The target is a DUF1330 domain-containing protein: MNGIELDPKRVLVAESQVPSGKPVTMINLVQFNDHAQYGDTFEKPCSGMEAYLQRYAPIFNEVAALEQIEGIEIVYLGNVASTILGTIDPIWDAVALVRYPTFKAFRKIIESPLYRERAEKHRKAALKAWEFIATYQP

The starting antibody Fv is: VH: DVQLQESGPSLVKPSQTLSLTCSVTGDSVTDNARSWIRKFPGNRLEYMGYVFPTGITKYNPSLKSRISITRDTSKNQYYLDLNSVTTEDTATYYCANYFLEYWGQGTLVTVSA VL: DIVLTQSPATLSVTPGNSVSLSCRASQSIFIVLHWYQQKSHESPRLLIKYASTLESGIPSRFSGSGSGTDFTLSINSVETEDFGMYFCQQSLKFPFTFGGGTKLEIK

Computed backbone of the complex, before any changes:
């Protein structure tokens, strides 16, 4: 549960560790909840994957358009077939590599009031586990 | 239950603007992204564009600056305007939600002199 | 734009037999592929979302499979109400695109 929240301090540290003004590729390892976990909000029931793809992703794209962020690219999206070596828990469902034009562009999206108020709840409801890693090409 | 209904003229002359209305019931027009799709003679479907809940729009590049999608939240309606039409714009036009789970009945618009 | 190629264009089947319809993408769309049915004078109806997830209210004789570039819609024991057009559609990369359709008709 706690591995699905972004820590603002760690986000700022990560930004200082990547080249300024250059593209960054975010590695996402995700495990979906079978049922989206909305708690006592009165959202319509759905699967975790539905919450992510049909609810979270459209609002994420809306925020990017509102913040005038261009050039976000899905470099890779795959289903996990097997974990050959590594931890057995979590059992990952999918891998997404998403390239942002800069780390600052990523920050503008996640720091938007619209993202925090409308998108974040769907991500948190959708995901049982999440590893989120910033990378760059040397 | 959500229902979508298209309305507008069935005949438009070349070079004019094709204007259609989608009336939404059972849902607020701002609760979801709202889209327009068309089906040409010969069964080719085209996703024309959509409007986000915030009012931000995204249009198929094939339509360039000819397309406009707008909303009137007080009437719970959204609209398609397609400028400078030609006979190649003859199609059945549908309103739908972003993920195409709910479709209107469709309205045939013929572009003819 | 991502091109979706459906085959065959027309498929004739005797009710009670099973069929498979193919959709191939010009580049990987992972599992972001949806299937629609459209009968004469009706609007399209969503059958399958995300390659394999059956939409609520759709009979279990419909199923979907595939990922990447190759996708299949299967209908087990076709019923007379199943005849019509079938379209695949991708929603990974805008502009979202449709296949050219497969007509399922009685043999």
């Amino acid at each position: 549960m706690n591995g699905i929240e972004l820590d603002p301090k760690r986000v700022l540290v990560a930004e200082s560790q990547v080249p300024s003004g250059k593209p960054v590729t975010m590695i996402n390892l995700v495990q979906f909840n079978d049922h989206a976990q909305y708690g006592d909000t009165f959202e319509k029931p759905c699967s975790g994957m539905e919450a992510y793809l049909q609810r979270y992703a459209p609002i994420f794209n809306e925020v990017a358009a509102l913040e005038q962020i261009e050039g976000i690219e899905i470099v890779y999206l795959g289903n996990v077939a097997s974990t050959i070596l590594g931890t057995i828990d979590p059992i990952w469902d999918a891998v997404a590599l998403v390239r942002y034009p800069t780390f600052k562009a990523f920050r503008k999206i996640i720091e938007s009031p619209l993202y925090r108020e409308r998108a974040e709840k769907h991500r948190k409801a959708a995901l049982k586990a999440w590893e989120f890693i910033a990378t760059y090409q040397p | 239950d959500v229902q979508l209904q298209e309305s507008g003229p069935s005949l438009v002359k070349p070079s004019q603007t094709l204007s259609l209305t989608c009336s939404v019931t059972g849902d607020s027009v701002t609760d979801n992204a709202r889209s327009w799709i068309r089906k040409f003679p010969g069964n080719r479907l085209e996703y024309m564009g959509y409007v986000f809940p915030t009012g931000i729009t995204k249009y198929n590049p094939s339509l360039k600056s000819r397309i406009s999608i707008t909303r009137d939240t007080s009437k719970n309606q959204y609209y398609l305007d397609l400028n400078s039409v030609t006979t190649e714009d003859t199609a059945t036009y549908y309103c739908a939600n972003y993920f195409l789970e709910y479709w209107g009945q469709g309205t045939l618009v013929t572009v003819s002199a | 734009d991502i091109v979706l190629t459906q085959s065959p264009a027309t498929l004739s089947v005797t009710p009670g037999n099973s069929v498979s319809l193919s959709c191939r993408a010009s580049q990987s769309i992972f599992i972001v592929l949806h299937w629609y049915q459209q009968k004469s004078h009706e609007s399209p109806r969503l059958l399958i979302k995300y390659a394999s997830t059956l939409e609520s209210g759709i009979p279990s004789r419909f199923s979907g499979s595939g990922s990447g570039t190759d996708f299949t819609l299967s209908i087990n024991s076709v019923e007379t109400e199943d005849f019509g057009m079938y379209f695949c559609q991708q929603s990974l990369k805008f502009p979202f695109t449709f296949g050219g359709g497969t007509k399922l008709e009685i043999k």

All structures and binding effects described here are computed, and none is measured.

For VL K93I (each chain is numbered sequentially), predicted binding to the target is steady. Neither lysine nor isoleucine makes a lasting target contact from this CDR-L3 position. Its neighbor VL L92 comes to rest against target I74, with no clear benefit. The starting Fv remains the working design.

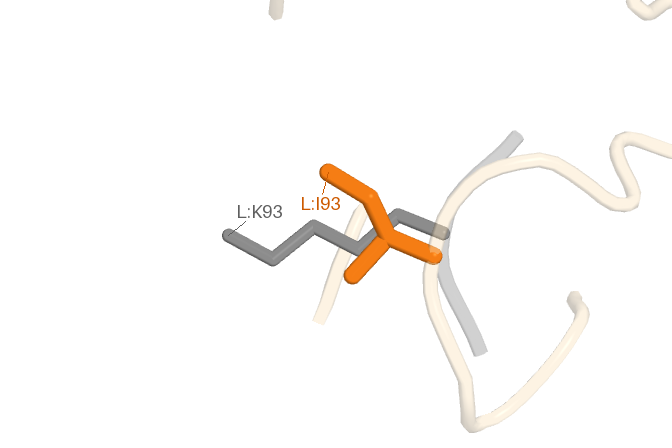
VL K93I, with the old side chain gray and the new one orange; target residues, blue in close-ups, are too distant to appear here. Each close-up shows one of several predicted models, with close polar atoms joined by dashes; the text goes by what most predictions agree on, which may be fewer bonds.

With VH F52Y, modelled binding holds steady. The CDR-H2 phenylalanine lies against target helix residues N61 and E62, while tyrosine keeps only the E62 contact. Either aromatic ring seems to serve, and the change is not kept.

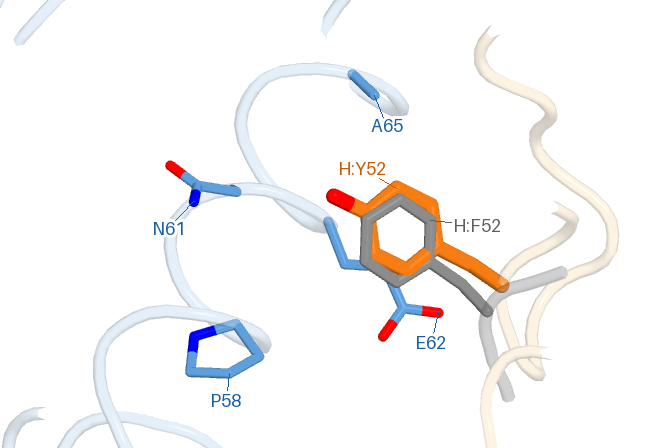
VH F52Y beside target P58, N61, E62 and A65.

The VH P53L and VH E101L changes together severely compromise predicted affinity. Beforehand, VH P53 only grazes target E62, and VH E101 only grazes target Q54. Afterward, the Fv cannot be placed reliably on the target. Such light contacts do not explain the loss. Removing proline may alter the shape of CDR-H2, but neither change is tested alone, and both are dropped.

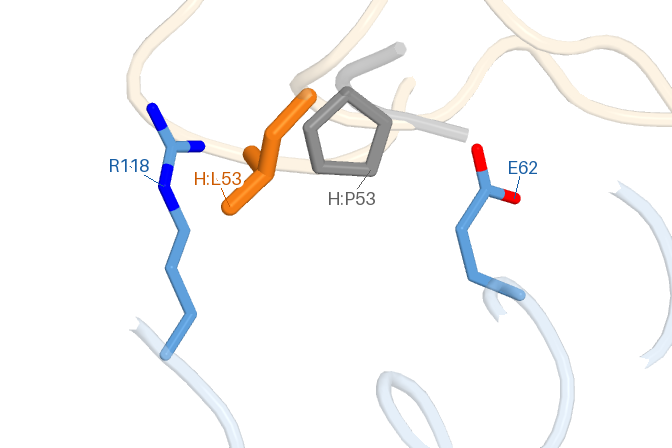
VH P53L near target E62 and R118.

For VL K49N, computed binding is lower. This framework lysine forms a salt bridge with target E50, whereas the shorter, neutral asparagine just brushes target Q54. Asparagine probably gives up the charge pair without having the reach to offer a useful contact in return. The lysine stays.

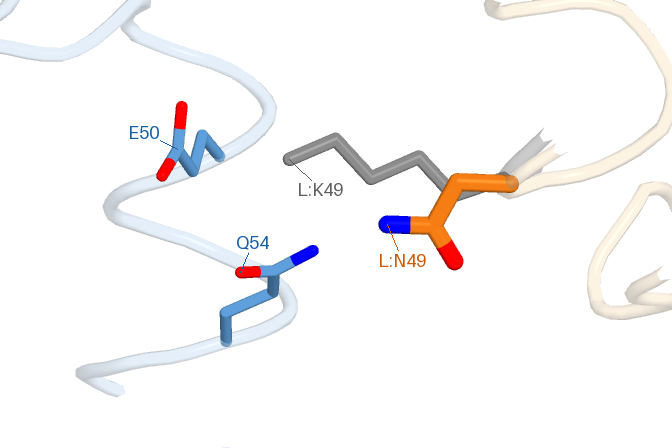
VL K49N with target E50 and Q54.

With VL F30L, predicted binding weakens. In CDR-L1, phenylalanine covers target strand residues L77 and G78, and leucine instead meets L77 and N79. Elsewhere, VH I56 gains contact with target A65, but the salt bridge from VL K49 to target E50 disappears. A flat ring may fit this strand better than a branched side chain, though the lost bridge could also contribute. The change is set aside.

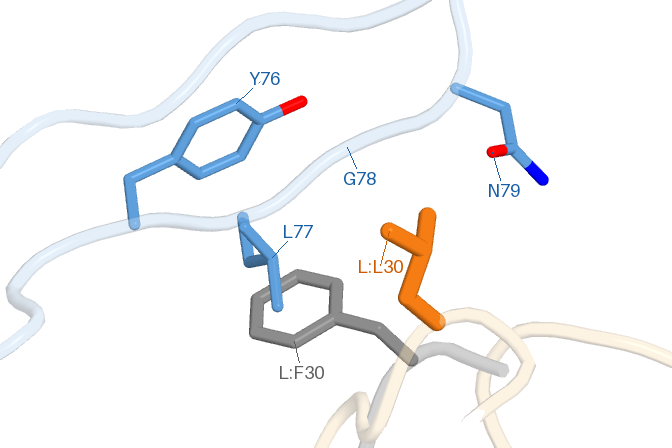
VL F30L alongside target Y76, L77, G78 and N79.

The VH R34W and VH F52Y changes boost predicted affinity. VH position 34, in CDR-H1, has no persistent target contact as either residue, and VH Y52 again keeps target E62 while giving up N61. The gains appear elsewhere: VH E101 hydrogen-bonds to target Q54, and VL I31 settles against target L53. Since VH F52Y alone makes little difference, the benefit appears to need VH R34W, by itself or in concert with the tyrosine. Tryptophan may act indirectly, by adjusting how the loops sit. Both changes enter the working design.

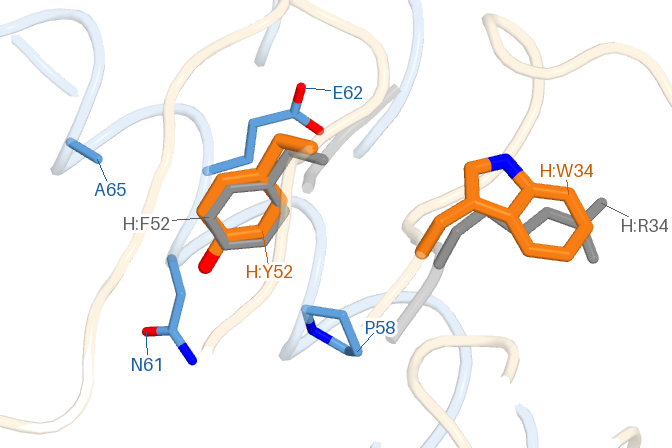
VH F52Y and VH R34W, with target P58, N61, E62 and A65.

For VH I56E with VH Y98R, expected binding is far lower. In the working design, VH I56 in CDR-H2 touches target L66, and VH Y98 in CDR-H3 leans on target P58. The altered Fv has no dependable bound arrangement. Placing charges against these nonpolar helix residues is plausibly costly, although the share of each change is unknown. Neither is retained.

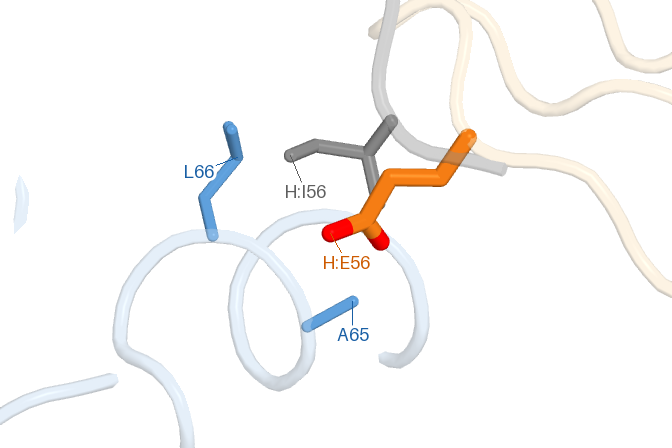
VH I56E next to target A65 and L66.

With VH T54K, modelled binding weakens sharply. The CDR-H2 threonine sits against target E62 and hydrogen-bonds to it through both backbone and side chain. With lysine, no convincing complex emerges. Although a positive charge might seem a natural partner for glutamate, this site probably depends on a small hydroxyl side chain that lets the backbone approach too. Threonine stays.

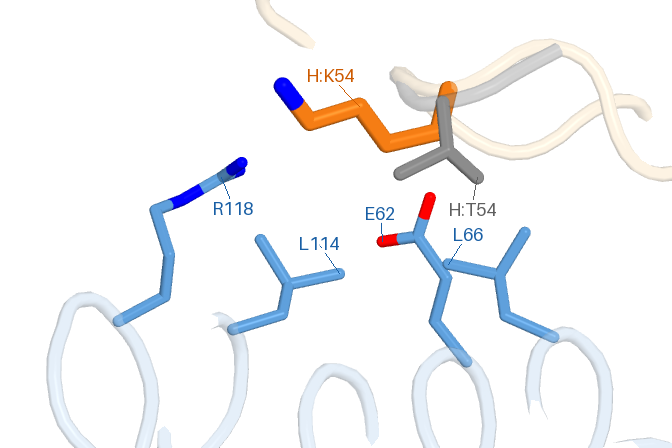
VH T54K among target E62, L66, L114 and R118.

The VH K58V and VL I31F changes raise computed affinity. VH position 58, in CDR-H2, makes no stable target contact before or after. In CDR-L1, VL I31 touches target helix residues M49 and L53, while phenylalanine lies on the strand at L77 and G78. Its neighbor VL F30 leaves target N79 and picks up V75 and Y76. VL K49 also gains a hydrogen bond to target Q54, while VH Y98 loses target P58. Adjacent rings covering more of the strand offer a reasonable explanation, but the two changes are not separated. Both are carried forward.

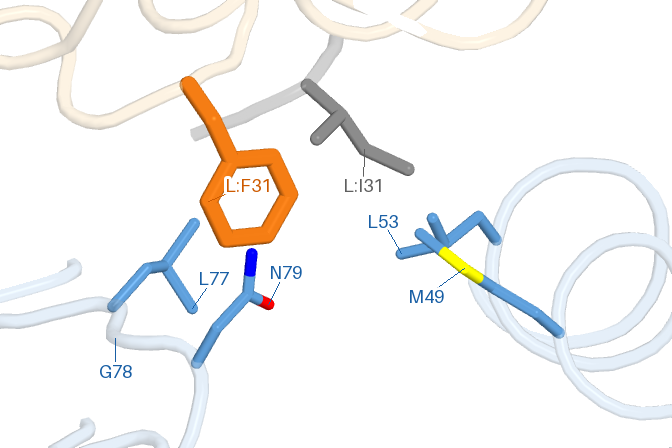
VL I31F with target M49, L53, L77, G78 and N79.

For VL K49M, predicted binding is about level. In the current working design, the lysine's contact is a hydrogen bond to target Q54, and methionine packs against that residue instead. Target Q54 also loses its hydrogen bond from VH E101 and its contact with VL Y50. Methionine's long side chain may compensate where asparagine could not, though here there is also no steady salt bridge to lose. The working design keeps lysine.

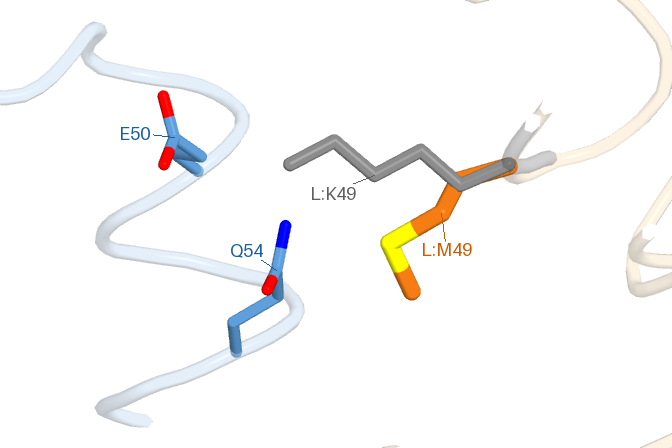
VL K49M near target E50 and Q54.

With VH Y52F and VL F30M, computed binding weakens greatly. VH F52 adds target N61 and A65 to the E62 contact that tyrosine makes. VL M30 keeps the ring's contacts with target Y76 and L77 but trades V75 for I74. Meanwhile, VL F31 loses target G78, and both VH E101 and VL K49 lose their hydrogen bonds to target Q54. The earlier single changes make removal of the VL F30 ring the likelier cause, but this pair cannot establish that. Both are discarded.

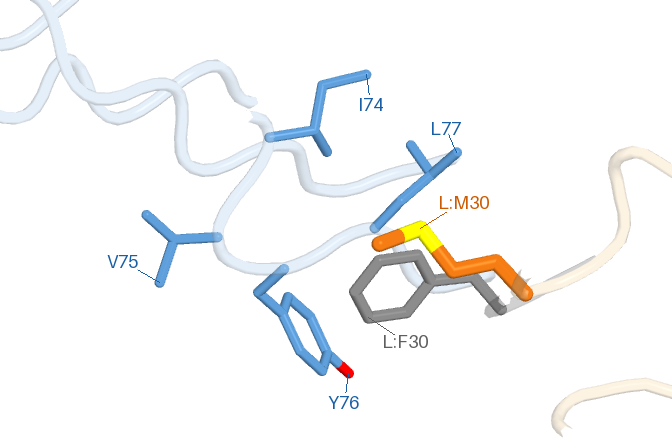
VL F30M beside target I74, V75, Y76 and L77.

The VH P53Y and VL F30S changes heavily compromise expected affinity. VH P53 starts in marginal contact with target E62 and R118, and VL F30 spans target V75, Y76 and L77. After the changes, the Fv's position on the target is uncertain. Serine offers little nonpolar surface to the strand, and tyrosine may crowd or reshape CDR-H2, so either could be responsible. Neither is adopted.

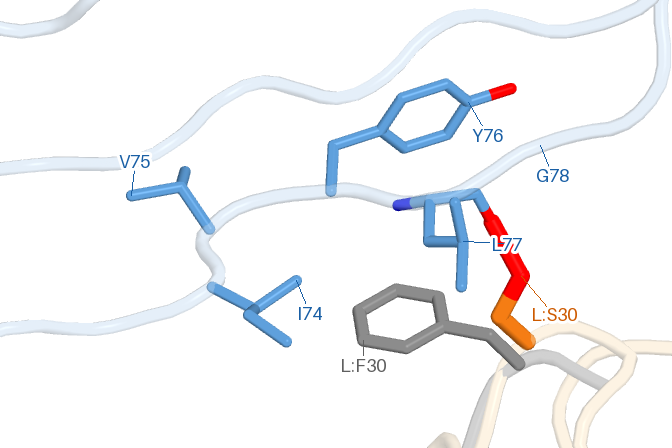
VL F30S with target I74, V75, Y76, L77 and G78.

For VH I56V, modelled binding is essentially unchanged. Isoleucine contacts target L66, and the smaller valine contacts both A65 and L66. This nonpolar patch on the helix seems to accept either size. Isoleucine remains in place.

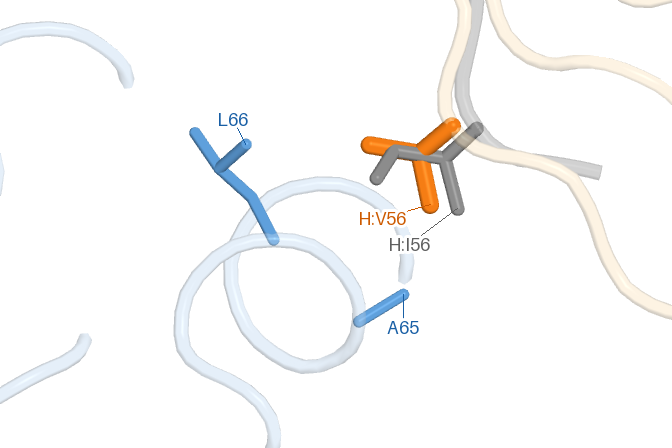
VH I56V beside target A65 and L66.

With VH F99N, predicted binding improves. The CDR-H3 phenylalanine rests on target Q54 and P58. Asparagine gives up P58 but stays against Q54 and hydrogen-bonds to its backbone. VH Y98 regains target P58, and VL K49 packs against target E50. The improvement comes even though VH E101 loses its bond to target Q54 and VL E55 approaches the like-charged target E50. A compact polar side chain probably helps by bonding to the backbone while leaving room for the neighboring tyrosine. The change joins the working design.

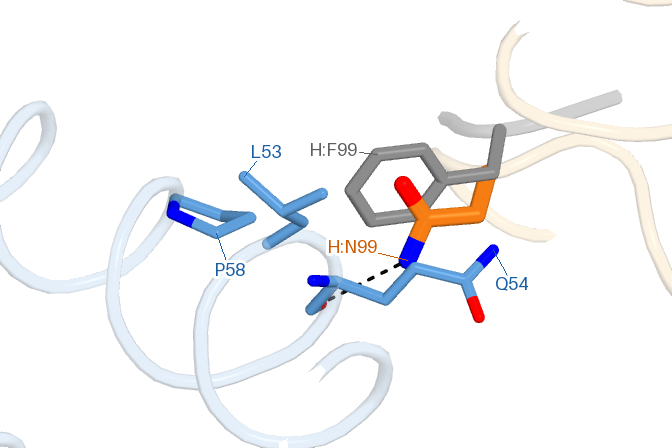
VH F99N with target L53, Q54 and P58.

The VH D31N and VH I56L changes leave predicted affinity much the same. VH position 31, in CDR-H1, only skims target R118, whether charged or neutral. VH L56 touches target A65 and L66, as isoleucine does in the working design, and VH T54 adds contact with target L66. These conservative changes bring no clear gain and are not kept.

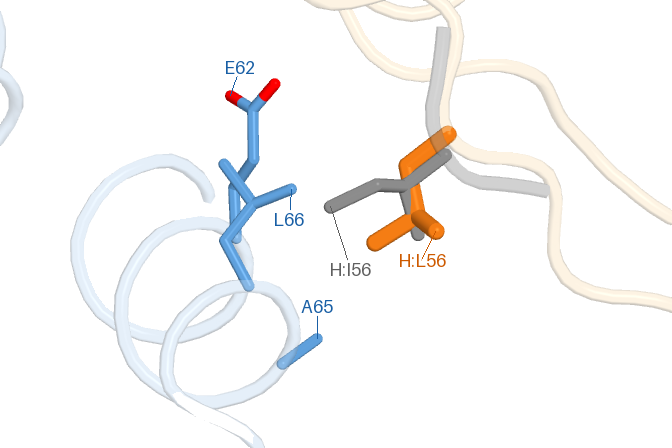
VH I56L near target E62, A65 and L66.

The best design overall carries VH R34W, F52Y, K58V and F99N together with VL I31F. It is predicted to bind far better than the starting Fv, and its interface is modelled with confidence.

Its sequence is: VH: DVQLQESGPSLVKPSQTLSLTCSVTGDSVTDNAWSWIRKFPGNRLEYMGYVYPTGITVYNPSLKSRISITRDTSKNQYYLDLNSVTTEDTATYYCANYNLEYWGQGTLVTVSA VL: DIVLTQSPATLSVTPGNSVSLSCRASQSIFFVLHWYQQKSHESPRLLIKYASTLESGIPSRFSGSGSGTDFTLSINSVETEDFGMYFCQQSLKFPFTFGGGTKLEIK

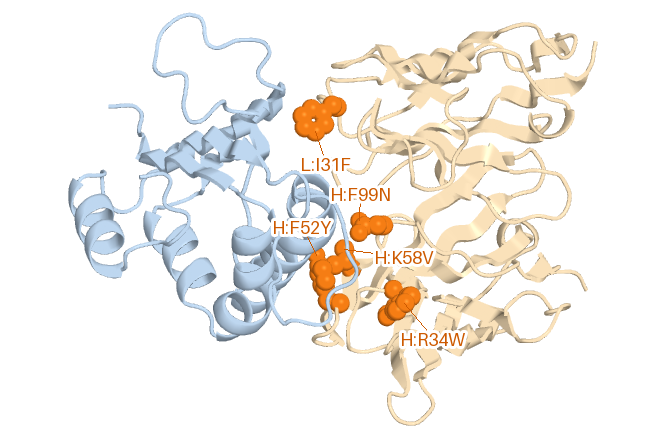
The whole final complex, with the target pale blue, the Fv pale orange and the side chains that differ from the start as orange spheres.

The predictions favor aromatic rings at VL 30 and 31, covering the target strand from V75 to G78, with VL Y50 lying against the helix at target M49, L53 and Q54. Around target E62, they favor the small, hydrogen-bonding VH T54, supported by VH P53 and an aromatic residue at VH 52. Target A65 and L66 suit an aliphatic side chain at VH 56, where isoleucine, valine and leucine fare similarly, and target P58 is covered by the ring of VH Y98.

Among the other polar contacts, asparagine is preferred to phenylalanine at VH 99, where it reaches the backbone of target Q54. A long side chain seems useful at VL 49: lysine engages target E50 and Q54 in the final model, and methionine is tolerated in an earlier one. VH Y102 hydrogen-bonds to target K44 and VL E55 sits near the like charge of target E50, but neither position is tested. VH W34 and V58 belong to favorable pairs of changes despite making no lasting target contact.

The predictions argue against lysine at VH 54, asparagine at VL 49 and removal of the ring at VL 30. Replacing VH P53 or putting charges at VH 56 and 98 also looks risky, though that evidence comes only from paired changes.